# Nanobody variants against a CopG family protein

The target is a CopG family DNA-binding protein from Pseudomonadota. The site spans several strands, their adjoining loops and an alanine-rich helical face.

Target sequence: MQYPVLIEDGSETTAFGVVFPDLPGCFSAGDTLGSALLAAREAAAAWIEAAVEAGTAIPAPSGPGDVRNLADGKGWTLHLIDLDRPDDGVR

Starting nanobody: QWQLVESGGGLVQAGGSLRLSCTASGFSIRDFNMGWYRQTAGNEREWVAFITEDGNAYYADSVKGRFTISRDNAKNTVYLQMNSLKPEDTAVYYCAALDEEELRFSWGQGTPVTVSS

All structures here are computed models, and all binding outcomes are predictions drawn from them, not measurements. Numbering is sequential along each chain, with no antibody scheme. Each round makes replacements in the current lead, initially the starting nanobody.

## Round 1: Asn33Met/Phe50Tyr/Tyr58Val/Phe105Trp

Binder Asn33 touches target Gly25, Phe50 meets target Gly25 and Cys26, Tyr58 rests on target Trp47 and Ala50, and Phe105 covers target Gly17 and Phe27. If all four replacements are introduced, predicted binding weakens sharply. No reliable complex emerges, and no single change can be blamed.

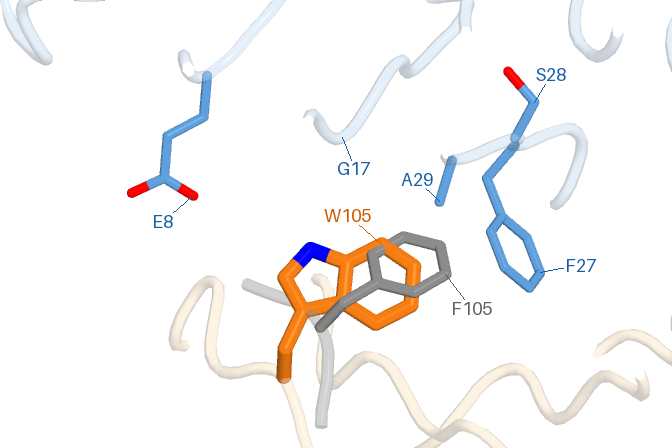
Phe105Trp overlaid on the earlier pose, with the old side chain gray, the new one orange and target residues, including Gly17 and Phe27, blue. Throughout, dashed lines are the polar contacts of just the one model drawn; some don't hold up in repeat predictions, and the text doesn't count them.

## Round 2: Tyr58Trp/Tyr59Pro/Leu103Tyr/Arg104Lys

Binder Tyr58 lies on the target helix, Tyr59 grazes target Ala46, Leu103 contacts target Leu6 and Trp76, and Arg104 has no consistent partner. This variant is predicted to bind far less tightly than the current lead. Its placement is uncertain; bulkier rings or proline's backbone constraint could be responsible.

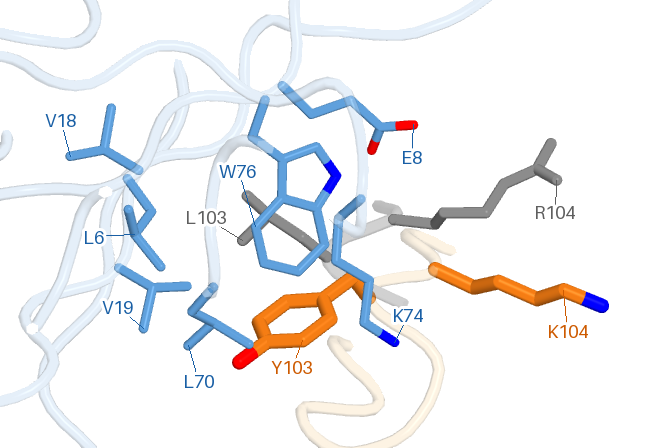
Leu103Tyr/Arg104Lys overlaid on the earlier pose, near target Leu6, Glu8 and Trp76.

## Round 3: Asn33Arg/Tyr58Asp

Binder Asn33, in CDR1, sits against target Gly25, and Tyr58, in CDR2, against target Trp47 and Ala50. The computed verdict is greatly reduced binding. No dependable pose remains, perhaps because both replacements bring charge to largely nonpolar surfaces.

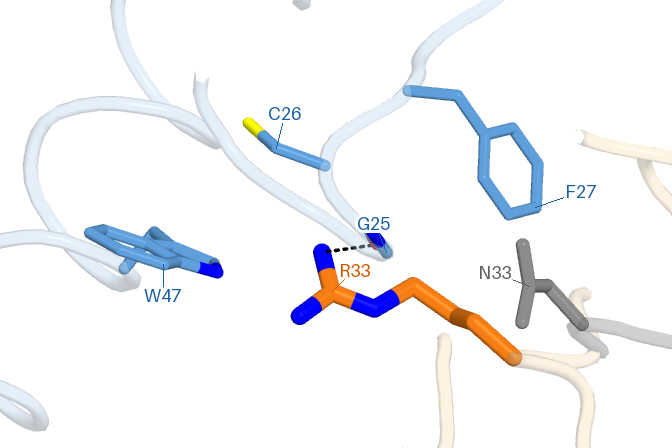
Asn33Arg beside target Gly25, Cys26 and Phe27.

## Round 4: Glu101Arg

Binder Glu101, in CDR3, makes no lasting target contact. After Glu101Arg, the binder is expected to bind tighter, and the replacement is carried forward. Arginine finds no steady partner either, so contacts do not explain the gain. The charge reversal may suit this acidic target at longer range.

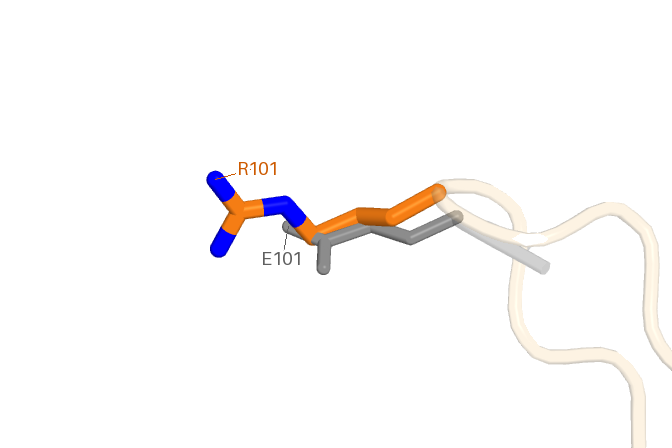
Glu101Arg, with no target residue near enough to draw.

## Round 5: Asn33Asp/Tyr58His/Glu100Ala/Phe105Tyr

Binder Asn33 and Phe105 both touch target Phe27, Tyr58 lies along the helix, and Glu100 hydrogen-bonds to the backbone of target Gly25. The predicted effect on target engagement is a large reduction. Without a trustworthy pose, the cost of losing that bond cannot be separated from that of adding polarity elsewhere.

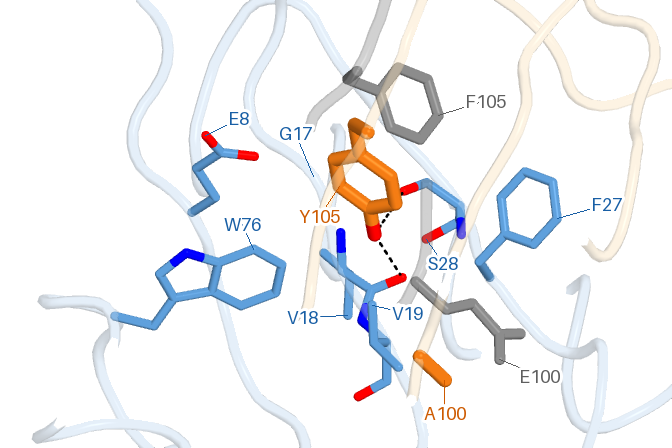
Glu100Ala/Phe105Tyr with target Gly17, Val19 and Phe27.

## Round 6: Thr52Ser

Binder Thr52, in CDR2, leans on target Gly25. If serine is introduced, modeled binding weakens. Ser52 only brushes the glycine, suggesting that threonine's methyl group supplies useful packing.

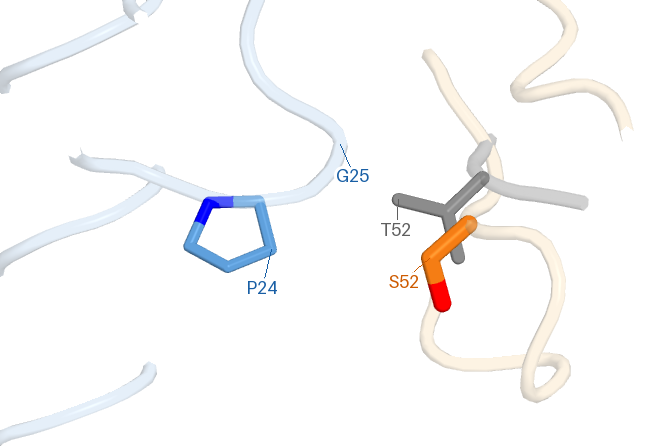
Thr52Ser beside target Pro24 and Gly25.

## Round 7: Tyr58Ile

Binder Tyr58 covers target Ala46, Trp47 and Ala50. The Tyr58Ile variant is predicted to bind far less tightly than the current lead, and it cannot be placed reliably. Tyrosine's flat ring probably fits this helical face closely, consistent with the losses in combinations carrying valine, tryptophan, aspartate or histidine here.

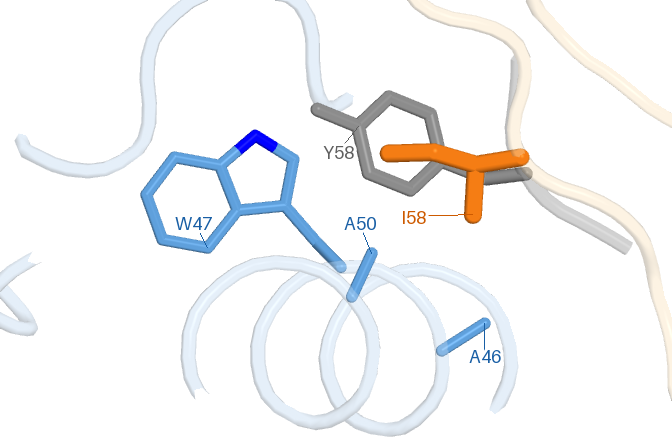
Tyr58Ile against target Ala46, Trp47 and Ala50.

## Round 8: Asn33Gln/Arg104Asn

Binder Asn33 contacts target Gly25 and Phe27, while Arg104 lacks a regular partner. The modeled verdict is reduced binding. Gln33 loses Phe27 and binder Thr52 loses Gly25, although Asn104 hydrogen-bonds to target Lys74 and binder Phe105 reaches target Val19. The longer glutamine may disturb local packing, but neither replacement is tested alone.

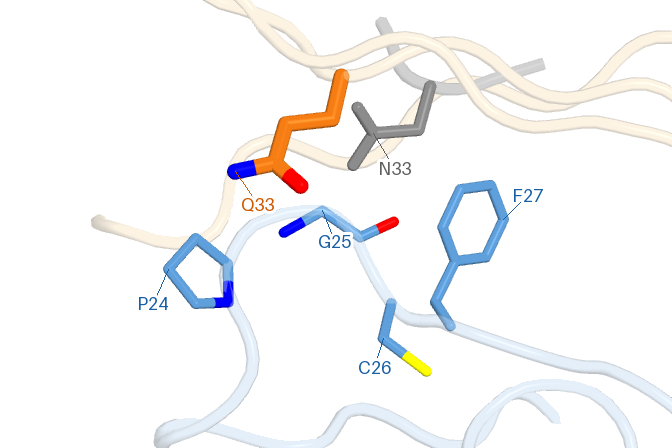
Asn33Gln near target Gly25 and Phe27.

## Round 9: Met34Val/Phe50Tyr

Binder Met34 grazes target Phe27, while Phe50 contacts target Gly25, Cys26, Phe27, Ala43 and Trp47. After both replacements, the binder is predicted to bind tighter and becomes the current lead.

Val34 remains peripheral. Tyr50 gives up Gly25 and Trp47 but hydrogen-bonds to the Ala43 backbone. Its hydroxyl plausibly anchors the ring, though valine may contribute. Phe50Tyr also appears in round 1, so its companions seem to matter.

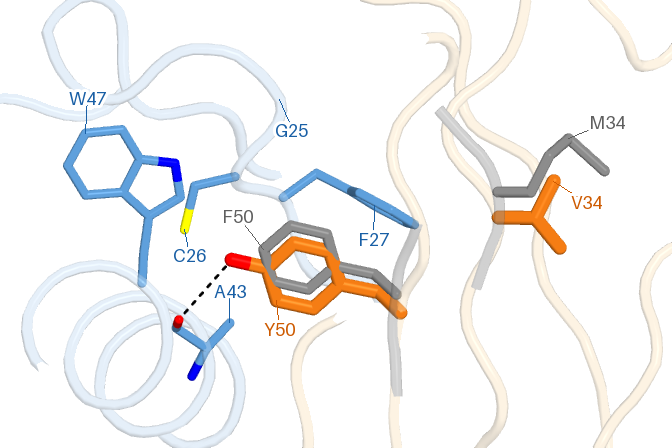
Met34Val/Phe50Tyr with target Cys26, Phe27 and Ala43.

## Round 10: Arg30Ser/Val34Ile/Leu98His/Phe105His

In CDR1, Arg30 has no stable contact and Val34 skims target Phe27. In CDR3, Leu98 presses on that same ring, and Phe105 shares a backbone hydrogen bond with target Ala15. Predicted target engagement improves, and all four replacements are kept.

His98 reaches target Val19 as well as Phe27, while the other three positions behave as before. Binder Trp47 gains target Ala39, and binder Glu44 approaches the like-charged target Asp31. Broader packing may explain the gain, but no single replacement earns the credit.

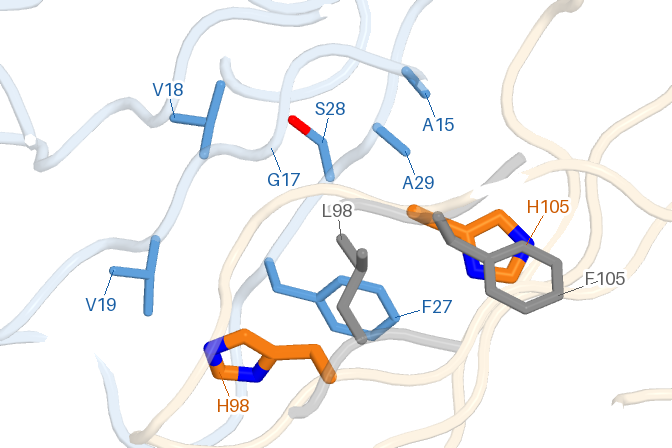
Leu98His/Phe105His near target Ala15, Val19 and Phe27.

## Round 11: Asn33Leu

Binder Asn33 still rests on target Gly25 and Phe27. If leucine is introduced, binding is expected to weaken greatly. Leu33 keeps both contacts, but binder Tyr50 loses Phe27 and moves its hydrogen bond from target Ala43 to Gly25. The small polar amide may help seat that tyrosine.

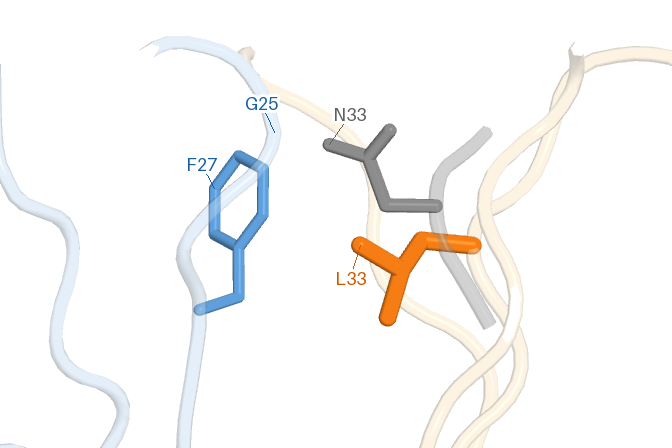
Asn33Leu against target Gly25 and Phe27.

## Round 12: Asn33Asp/Tyr50Arg/Leu103Phe/His105Phe

Binder Asn33 and Tyr50 share target Phe27, Leu103 nestles among target residues including Leu6, Val19 and Trp76, and His105 bonds through its backbone to target Ala15. This variant is computed to bind far less tightly than the current lead. No convincing pose results; buried charges or crowding at position 103 are possible causes.

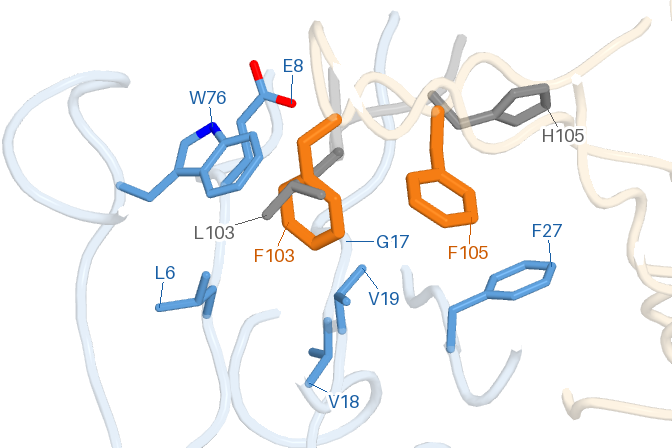
Leu103Phe/His105Phe with target Leu6, Val19, Phe27 and Trp76.

## Round 13: Glu102His

Binder Glu102, in CDR3, lightly touches target Glu8 and Trp76. The predicted verdict is essentially unchanged binding, so the current lead keeps glutamate. His102 makes no persistent contact, suggesting that this side chain contributes little.

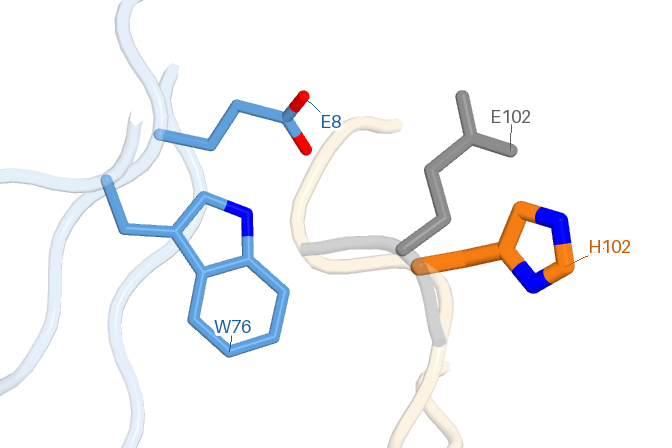
Glu102His near target Glu8 and Trp76.

## Round 14: Tyr50Arg

Binder Tyr50 contacts target Cys26 and Phe27 and bonds to the backbone of target Ala43. After Tyr50Arg, the binder is expected to bind much more loosely. Its pose is unresolved. A flexible, charged side chain probably substitutes poorly for a ring in this nonpolar patch.

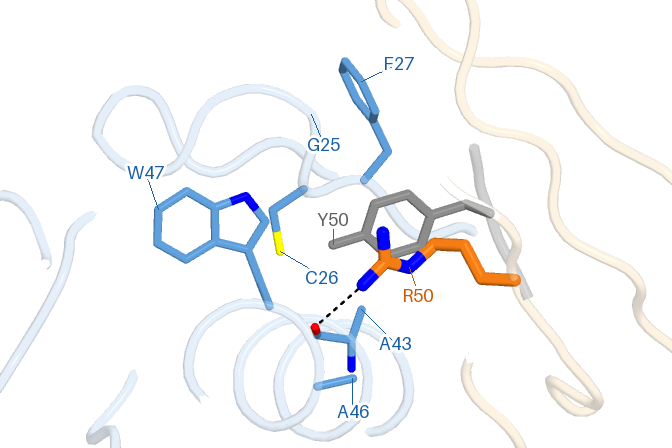
Tyr50Arg among target Cys26, Phe27 and Ala43.

## Round 15: Asn33Tyr

Binder Asn33 meets target Gly25 and Phe27. The modeled effect of Asn33Tyr is greatly reduced target engagement. Both contacts persist, but binder Tyr50 again switches its hydrogen bond from target Ala43 to Gly25, and binder Tyr37 loses target Ser28. As with leucine, the cost seems to fall on neighboring residues.

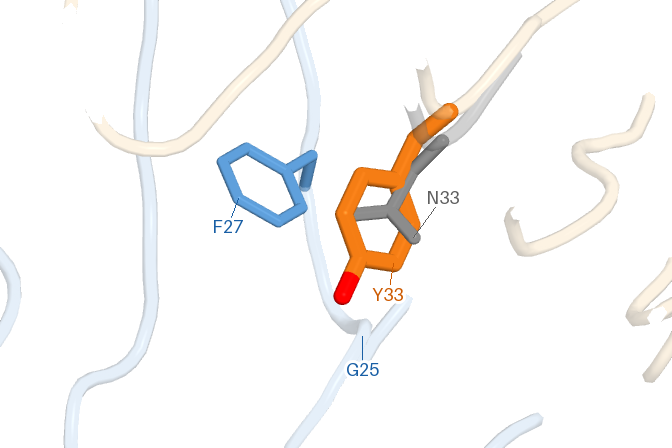
Asn33Tyr beside target Gly25 and Phe27.

## Round 16: Gly35Asp/Tyr50Phe/Leu103Met/Arg104Trp

Binder Gly35 grazes target Phe27, Tyr50 bonds to target Ala43, Leu103 lies across the target strands, and Arg104 now forms a salt bridge with target Glu8. If these replacements are introduced, predicted binding falls steeply, leaving no credible pose. Losing the hydroxyl and salt bridge, or placing aspartate near Phe27, could each contribute.

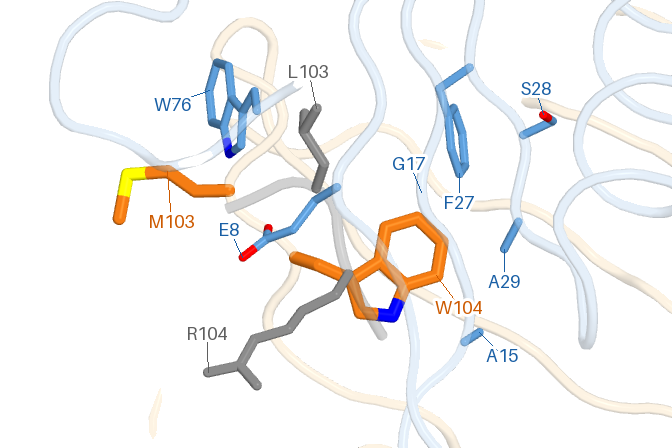
Leu103Met/Arg104Trp overlaid on the earlier pose, near target Glu8, Gly17 and Trp76.

## The resulting design

The best design is the round 10 variant, Arg30Ser/Met34Ile/Phe50Tyr/Leu98His/Glu101Arg/Phe105His relative to the start. It is predicted to bind far better than the starting nanobody, with moderate confidence in the modeled interface.

Final sequence: QWQLVESGGGLVQAGGSLRLSCTASGFSISDFNIGWYRQTAGNEREWVAYITEDGNAYYADSVKGRFTISRDNAKNTVYLQMNSLKPEDTAVYYCAAHDERELRHSWGQGTPVTVSS

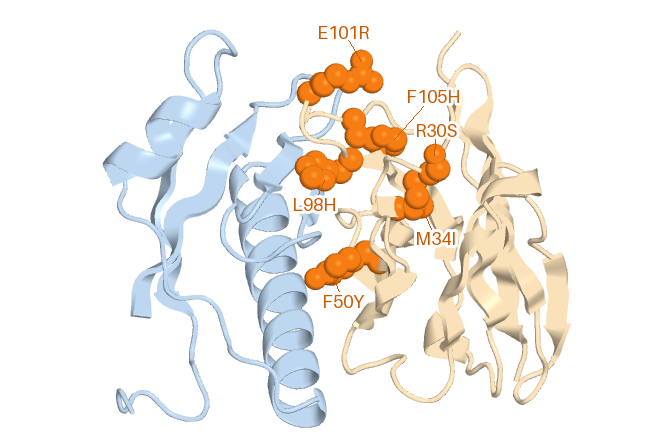
The final complex, with the target pale blue, the binder pale orange and side chains that differ from the start as orange spheres.

## What this target wants from a binder

The predictions favor aromatic binder residues along the target helix: Trp47, Tyr58 and Tyr50, which also bonds to the backbone of target Ala43. Beside target Gly25, they favor the binder's compact, neutral Asn33 and Thr52 with its methyl group.

On the target strands, the preferred model uses binder His98 and Leu103 for packing and Arg104 for a salt bridge to target Glu8. Framework Tyr37 and Trp107 cover target Ala29, while binder Arg45 pairs with target Asp31, and binder Lys64 with target Glu49 and Glu53. These roles, like that of binder Trp47, rest on modeled contacts rather than single replacements. Arginine is also favored over glutamate at binder position 101.

The predictions disfavor leucine or tyrosine at binder position 33, arginine at 50, serine at 52 and isoleucine at 58. More broadly, they suggest keeping charge out of the nonpolar center and placing positive residues toward the acidic rim.